Q: The target is a bacterial DUF4178 domain-containing protein: MAFGFFKKKKKEENKTPHYDPNNIRITDIRAGFFLEYDAKTWEVTEEYEYDWGDNEFSYSFLLRSASEEIYLSLENEGELEIALTNKIRLIKLGEDLDDQIAENKRPPKTITYEGVKYYRDNESPGYYRNTATTKREESIEMITWDYYDDDEEKTISIEQFGEREFEAYIGHYVEEYEFSNILPSSEPPIAL

The starting antibody Fv is: VH: EVQLVQSGAEVKKPGSSVKVSCKASGGTFSNRILSWVRQAPGQGLEWMGGIIIKEGVTNYAQKFQGRVTITADESTSTAYMELSSLRSEDTAVYYCARVFKRRPVLTSWGQGTLVTVSS VL: NFMLTQPHSVSESPGKTVTISCTRSSGSITSYRVYWYQQRPGSAPTTVIYRNTRRPSGVPDRFSGSIDSSSNSASLTISGLKTEDEADYYCQSFDDSRRSLVFGGGTKLTVL

Predicted starting complex, target first:
């Protein structure tokens, strides 16, 4: 829903457990949690932290069901922003896109994919880590470009980790109420 | 690309009302979140209120509560701001602007509508 | 609720660097992101910094934003100043208690 019209989410006060067992929110998920979305049960299998500087963080989670995987992104800017994305090969977004980025130091201002025009909104250098395997001081330097369509419903993200090392994602925004039955692991993968 | 085109300048008498229109093009109108911001001559920007078009939900700055009404007509892709009980200090340029759906930033601005209140 | 205070005017020579401050009167500057707008005479504002530090597509690299928690302020810095940068600049944040946008008073930048 629109910014500024949702309630603020509660601040987490305890590190074990970090959630209220009687009211588990999407913002409480960690690796090992389960949730329901789109009539499927998903396991949260990986957890990522993005550090943008100035104490600005965002988080991403890899969700897996039977043979499917999807990424869930969480960002809190006073209101909760949730996106679901899939990996997409960079070549699908532009035949020579990797060469363009290498030569021009950024992707083009616009990308058209499957009849939808996306506009580059930002260029964000930062650091990235898998929270289970990597300490913050060992985070990997990266740069991200975010694109949005005219309605700001669909998004493309391009991440660069090296001269020719890219990941790309395509997806859309969702609302918190679309998720249900959020359950912690019966055996936490690491003492939380 | 989203564009916002506003109605033309108006001259109004004290005590009357004005209704400024803002026609949107590009994208889907019902997905818009719009704000109205005014700027008196030589003064700064002042937020008046906004609307979530899809939900019909409005929020007004306290200063204008009771005098401002913001509406939208989906059939014409047009939003409106009506300000009643006009005074000389309501003389200003009135802007409509799109709120970025995910963040509290104004990303597309109309060209502005000068409203002059004089006797 | 809170106010955002900016200097009324700043001036500097072409090629130099200017910094425009934006101080929050109550509550923390870090509670919500800060946005910066440029307004040239006779024109509608345009965004030059969003989310404290980020540049919209098409904004030159010489524009940068920062946050200073200790002074409870945000800053817009323009380096390599050009005459075309002469404009009014506004900071903006969000007031959750009133669910409203709050603008700073504006700063007139003169490039001499």
């Amino acid at each position: 829903m629109a910014f500024g019209f949702f309630k603020k989410k509660k601040k987490e006060e305890n590190k074990t457990p970090h959630y209220d067992p009687n009211n588990i929110r999407i913002t409480d998920i960690r690796a090992g949690f389960f949730l329901e979305y789109d009539a499927k049960t998903w396991e949260v299998t990986e957890e990522y932290e993005y550090d943008w500087g100035d104490n600005e963080f965002s988080y991403s989670f890899l969700l897996r069901s039977a043979s499917e995987e999807i990424y869930l992104s969480l960002e809190n800017e006073g209101e909760l922003e949730i996106a679901l994305t899939n990996k997409i090969r960079l070549i699908k977004l532009g035949e020579d896109l990797d060469d363009q980025i290498a030569e021009n130091k950024r992707p083009p201002k616009t990308i058209t994919y499957e009849g939808v025009k996306y506009y580059r909104d930002n260029e964000s250098p930062g650091y990235y880590r898998n929270t289970a395997t990597t300490k913050r001081e060992e985070s990997i330097e990266m740069i991200t470009w975010d694109y949005y369509d005219d309605d700001e419903e669909k998004t493309i993200s391009i991440e660069q980790f090296g001269e020719r090392e890219f990941e790309a994602y395509i997806g859309h925004y969702v609302e918190e109420y679309e998720f249900s039955n959020i359950l912690p692991s019966s055996e936490p993968p690491i003492a939380l | 690309e989203v564009q916002l085109v506003q109605s033309g300048a108006e001259v109004k008498k004290p005590g009357s009302s004005v209704k400024v229109s803002c026609k949107a093009s590009g994208g889907t109108f019902s997905n818009r979140i719009l704000s109205w911001v005014r700027q008196a001559p030589g003064q700064g920007l002042e937020w008046m209120g906004g609307i979530i078009i899809k939900e019909g939900v409005t929020n007004y700055a306290q200063k204008f509560q009771g005098r401002v009404t913001i509406t939208a007509d989906e059939s014409t892709s047009t939003a409106y701001m009506e300000l009643s009980s006009l005074r000389s200090e309501d003389t200003a340029v009135y802007y409509c602007a799109r709120v970025f759906k995910r963040r509290p930033v104004l990303t597309s601005w109309g060209q502005g509508t000068l409203v002059t209140v004089s006797s | 609720n809170f106010m955002l205070t900016q200097p009324h005017s700043v001036s500097e020579s072409p090629g130099k660097t200017v910094t425009i401050s934006c101080t929050r009167s109550s509550g923390s500057i870090t509670s919500y992101r800060v946005y910066w707008y440029q307004q040239r005479p006779g024109s509608a504002p345009t965004t030059v910094i969003y989310r404290n530090t980020r540049r919209p597509s098409g904004v030159p690299d010489r524009f940068s934003g920062s946050i200073d928690s200790s002074s409870n302020s945000a800053s817009l810095t323009i380096s390599g100043l050009k005459t075309e940068d002469e404009a009014d600049y506004y900071c903006q944040s969000f007031d959750d208690s009133r669910r409203s946008l709050v603008f700073g008073g504006g700063t007139k930048l003169t490039v001499l």

A: All structures and binding effects here are computed predictions, not measurements.

Q: Numbering each chain sequentially, with H: for heavy, L: for light and no prefix for the target, is H:F100H good or bad for binding?

A: Bad, by prediction, so the starting design remains the current lead. In CDR-H3, H:Phe100 rests against Tyr148 and Glu152. The histidine mutant cannot be placed reliably, so loss of that packing is only a possible cause.

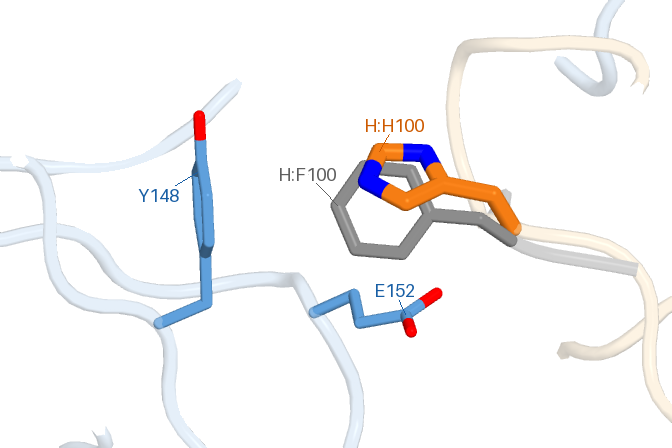
H:F100H overlaid on the earlier pose near Tyr148 and Glu152, with the old side chain gray, the new one orange and target residues blue. Only one of the repeated predictions is pictured each time, with dashes for its possible hydrogen bonds; the discussion ignores those that don't recur across predictions.

Q: What would you anticipate from H:R102Y?

A: A predicted improvement, making this the current lead. Tyrosine keeps this CDR-H3 position's packing against Glu81 and Tyr173. Glu153 loses its salt bridges to H:Arg102 and H:Lys101 but gains a hydrogen bond from H:Asn31. An aromatic fit may matter more here than charge.

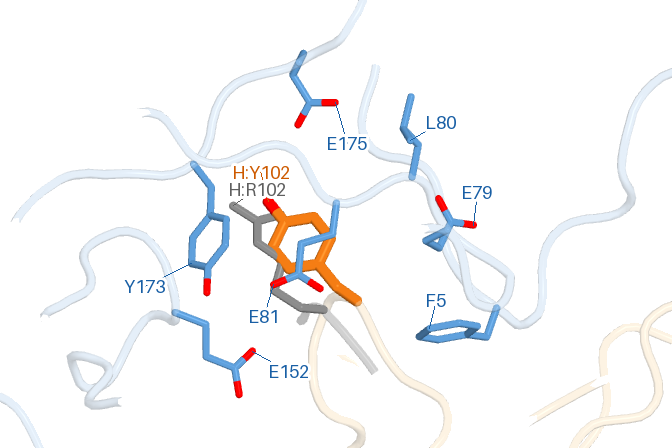
H:R102Y amid target residues including Glu81, Glu152 and Tyr173.

Q: Would L:R51H be a gain or a loss?

A: A large predicted loss. L:Arg51, in CDR-L2, forms a salt bridge with Glu75. Histidine is shorter and mostly neutral, so it probably cannot substitute, though the mutant yields no dependable structure to check.

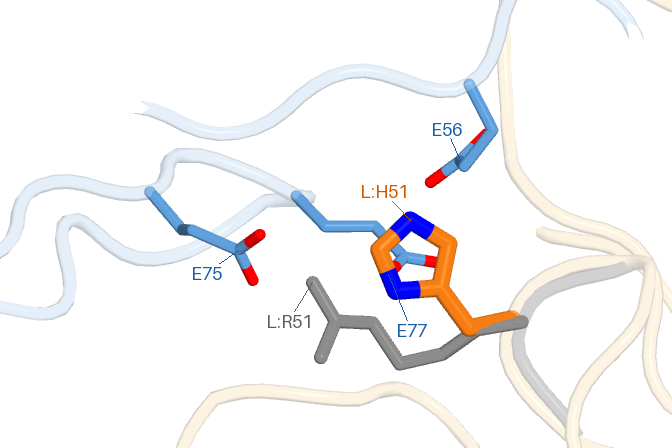
L:R51H overlaid on the earlier pose beside Glu56, Glu75 and Glu77.

Q: Is L:P56A good or bad for binding?

A: Very good in the model, and it becomes the current lead. Either residue at this CDR-L2 position only grazes Asp121 and Asn122. Nearby, however, L:Arg51 gains packing against Glu75, L:Thr53 a hydrogen bond to the Trp52 backbone, and L:Arg54 one to Ser58. Removing proline's rigid ring may let the loop settle better.

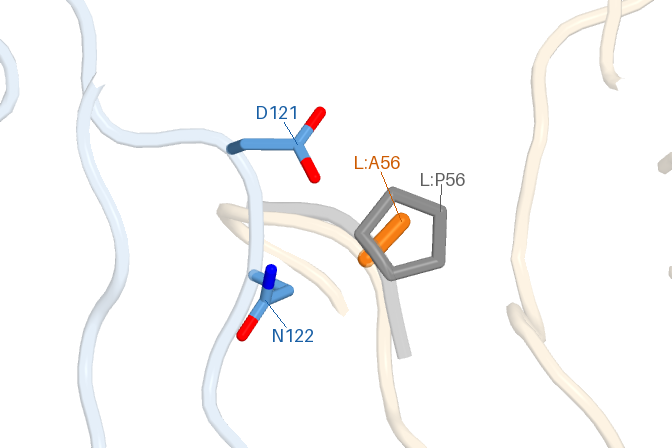
L:P56A beside Asp121 and Asn122.

Q: If you tried H:R98I, what would you expect?

A: A steep predicted decline. H:Arg98 in CDR-H3 forms a salt bridge with Glu152 and hydrogen-bonds to the Asp150 backbone. Isoleucine can do neither and merely brushes Glu152, suggesting that this acidic loop needs a charged partner.

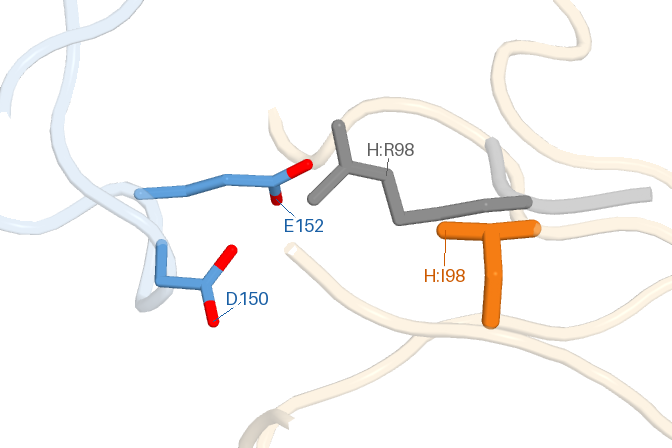
H:R98I with Asp150 and Glu152.

Q: Is L:T53Y a gain or a loss?

A: A large computed loss. L:Thr53 in CDR-L2 touches Asp54 and hydrogen-bonds to the Trp52 backbone. Tyrosine spreads over Trp52, Gly53, Asp54 and Glu56 and bonds to Asp54 instead, while neighboring L:Arg51 and L:Arg54 lose contacts. Despite touching more target, the ring may crowd the loop.

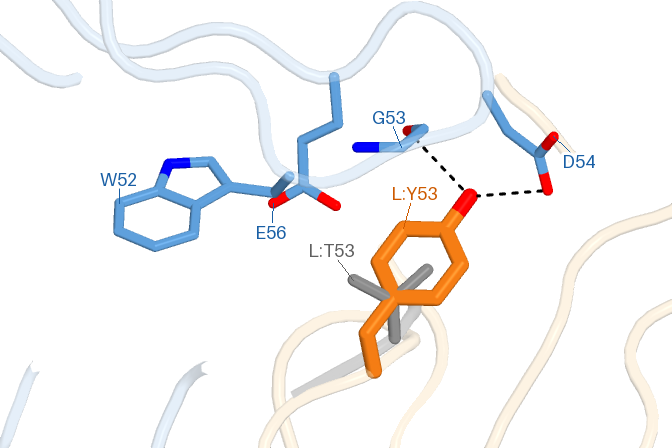
L:T53Y with Trp52, Gly53, Asp54 and Glu56.

Q: Good or bad for binding: L:Y35K?

A: Very bad, as modelled. L:Tyr35 in CDR-L1 lies against Glu77 and hydrogen-bonds to it. Lysine replaces this with a salt bridge, while L:Arg54 loses its links to Glu56 and Ser58. Complementary charge apparently cannot make up for the ring's fit.

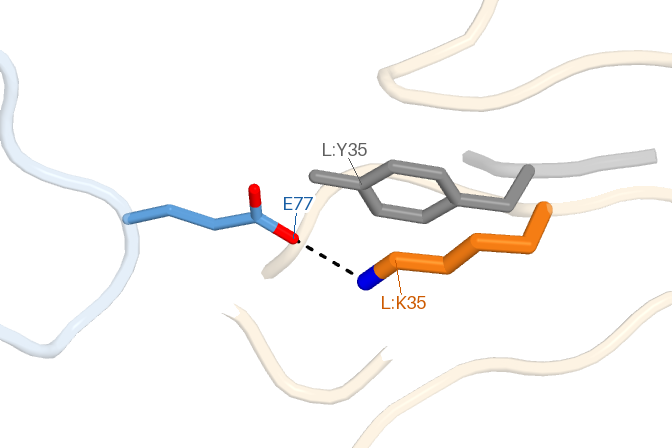
L:Y35K beside Glu77.

Q: What outcome would you anticipate for H:N31H?

A: Essentially no predicted change, so the current lead keeps asparagine. Both residues hydrogen-bond from CDR-H1 to Glu153, which may be all this position needs.

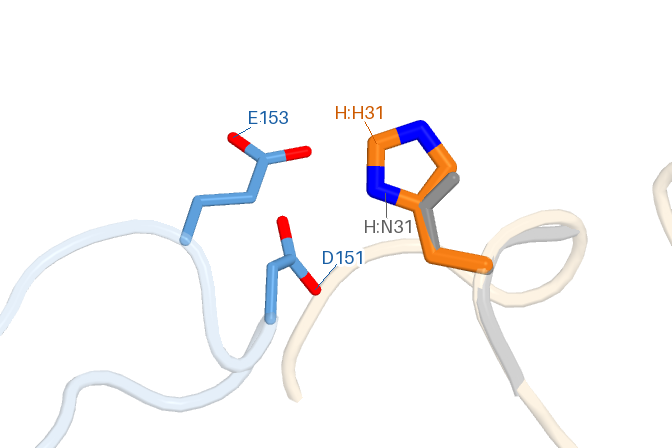
H:N31H with Asp151 and Glu153.

Q: Would binding gain or lose from L:R54N?

A: It is predicted to lose heavily. L:Arg54 in CDR-L2 lies against Trp52 and Ser124, pairs with Glu56 and hydrogen-bonds to Ser58. Asparagine engages only Ser124, probably lacking the reach and charge for the rest.

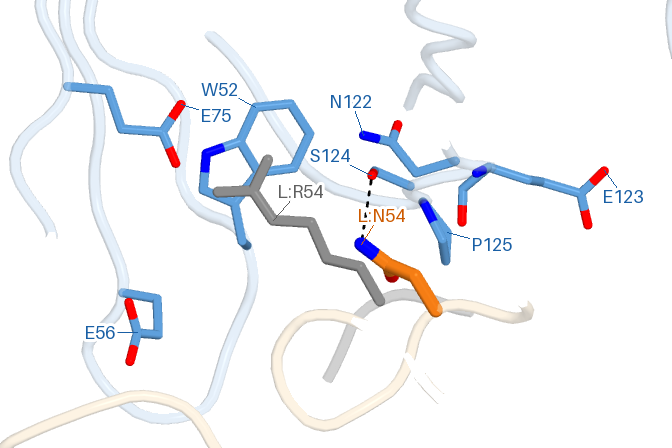
L:R54N amid target residues including Trp52, Glu56 and Ser124.

Q: Is H:F100N good or bad?

A: Very bad, by prediction. Asparagine hydrogen-bonds to Glu152 but gives up phenylalanine's packing against it and Tyr148, and H:Arg103 loses its bond to Tyr148. A small polar group seems unable to fill this space.

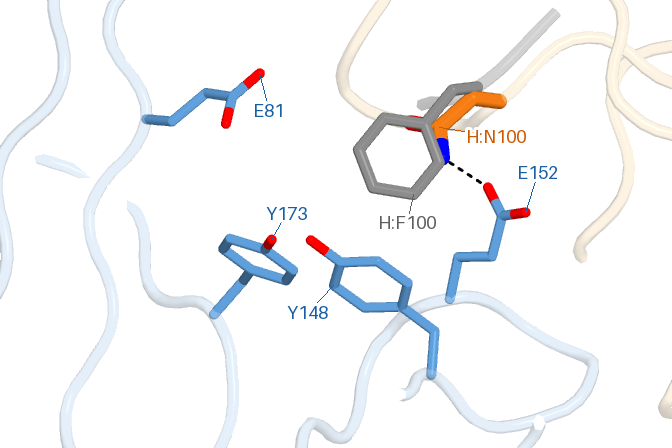
H:F100N with Glu81, Tyr148, Glu152 and Tyr173.

Q: What would you expect of H:E55Y?

A: A sharp decline in predicted binding. H:Glu55 in CDR-H2 only skims Met1 and Lys7, and tyrosine finds no lasting contact. Some interactions vanish elsewhere, including the L:Arg33 backbone's bond to Glu77, but the local contacts do not explain so large an effect.

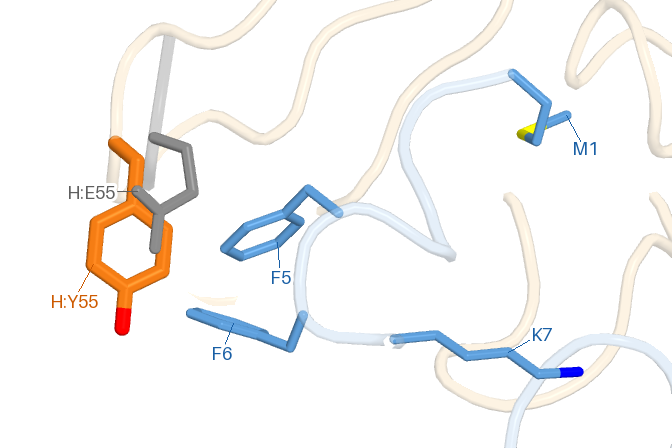
H:E55Y with Met1, Phe5, Phe6 and Lys7.

Q: Would H:G50S be a gain or a loss?

A: Neither, in the model, so glycine stays. H:Gly50 in CDR-H2 hardly reaches Phe6, and serine makes no stable contact. Other binder residues lose contacts with Gly4 and Phe6, apparently at little cost.

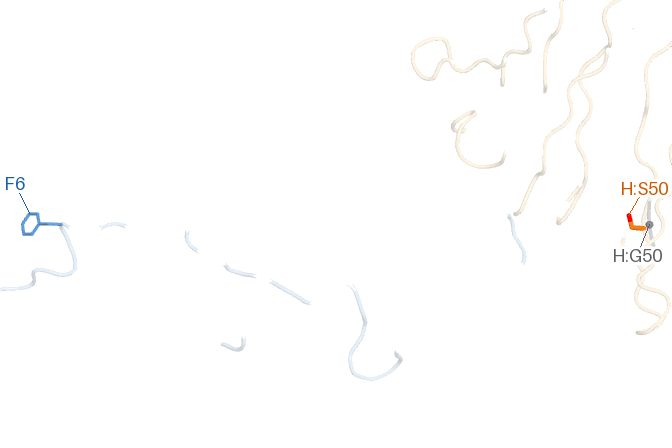
H:G50S near Phe6.

Q: Good or bad for binding: L:R54V?

A: Very bad, as computed. Valine sits against Asn122, Glu123 and Ser124 but gives up arginine's contacts with Trp52, Glu56 and Ser58. As with asparagine, this suggests a need for a long, positive side chain.

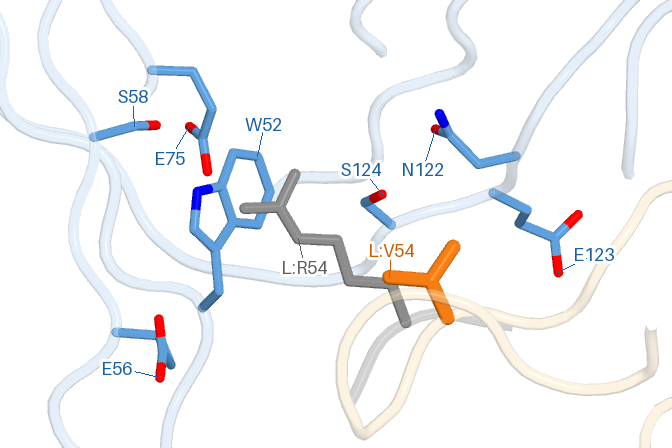
L:R54V amid target residues including Trp52, Glu56, Ser58 and Ser124.

Q: If you tried L:T53V, what would you anticipate?

A: A predicted improvement, and it becomes the current lead. Valine gives up threonine's hydrogen bond but nestles against Trp52, Asp54 and Glu56. Salt bridges form from H:Arg103 to Asp121 and from L:Arg51 to Glu81, while L:Arg54 trades its Glu56 and Ser58 links for a hydrogen bond to Ser124. Valine plausibly supplies packing without tyrosine's bulk.

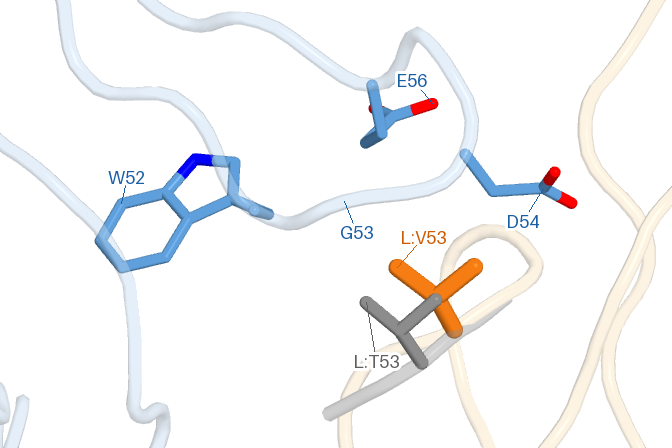
L:T53V with Trp52, Gly53, Asp54 and Glu56.

Q: Is H:R103K a gain or a loss?

A: A predicted loss. H:Arg103 in CDR-H3 pairs with Glu81 and Asp121 and hydrogen-bonds to Tyr148. Lysine pairs with Glu75 and Glu81 instead, while L:Arg33 and L:Arg51 lose salt bridges. The charge is unchanged, so arginine's broad guanidinium group probably helps organize this network.

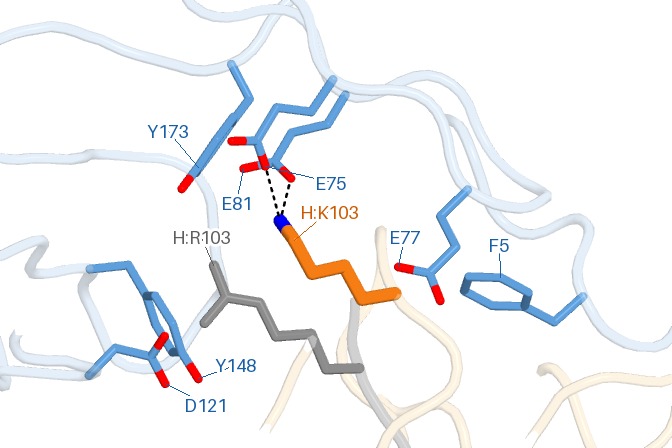
H:R103K amid target residues including Glu75, Glu81, Asp121 and Tyr148.

Q: Is H:F100R good or bad for binding?

A: Neither, by prediction, so phenylalanine stays. Arginine preserves the packing against Tyr148 and Glu152 and adds salt bridges to Asp121 and Glu152, although L:Arg33 loses its bridge to Glu77. Filling this space seems to count for more than adding charge.

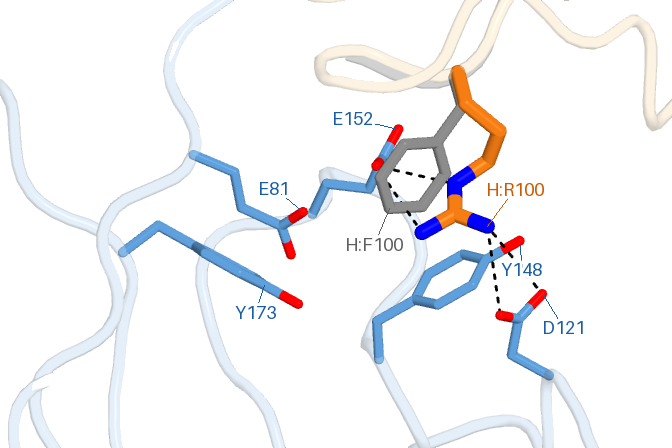
H:F100R amid target residues including Asp121, Tyr148 and Glu152.

Q: Which design ranks best overall?

A: The mutant carrying H:R102Y, L:P56A and L:T53V, which has a confidently modelled interface and is predicted to bind far better than the start: VH: EVQLVQSGAEVKKPGSSVKVSCKASGGTFSNRILSWVRQAPGQGLEWMGGIIIKEGVTNYAQKFQGRVTITADESTSTAYMELSSLRSEDTAVYYCARVFKYRPVLTSWGQGTLVTVSS VL: NFMLTQPHSVSESPGKTVTISCTRSSGSITSYRVYWYQQRPGSAPTTVIYRNVRRASGVPDRFSGSIDSSSNSASLTISGLKTEDEADYYCQSFDDSRRSLVFGGGTKLTVL

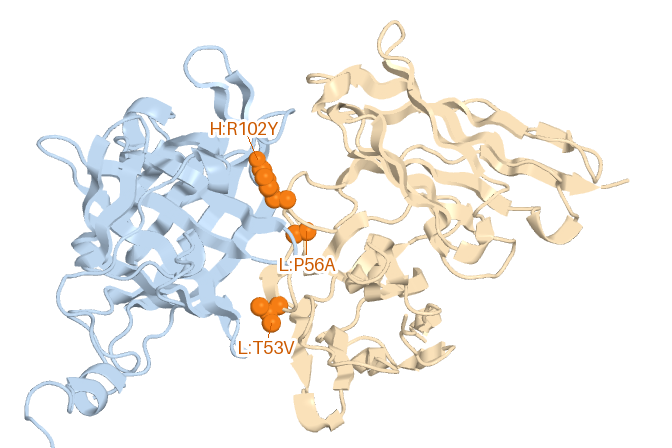
The final complex, with the target pale blue, the binder pale orange and side chains that differ from the start as orange spheres.

Q: What does this target want from a binder?

A: The predictions favor arginines reaching into its acidic surface. In the best design, H:Arg98 meets Glu152, H:Arg103 meets Glu81 and Asp121, L:Arg51 meets Glu75, Glu77 and Glu81, and L:Arg54 meets Asp146 while resting on Trp52.

They also favor well-fitted packing: tyrosine at H:102 and L:35, phenylalanine or arginine at H:100, and compact valine at L:53, supported by alanine rather than proline at L:56.

They argue against shortening those arginines, placing smaller polar residues at H:100, or putting tyrosine at L:53 or H:55. Positive charge alone appears insufficient, since lysine lowers predicted binding at both H:103 and L:35.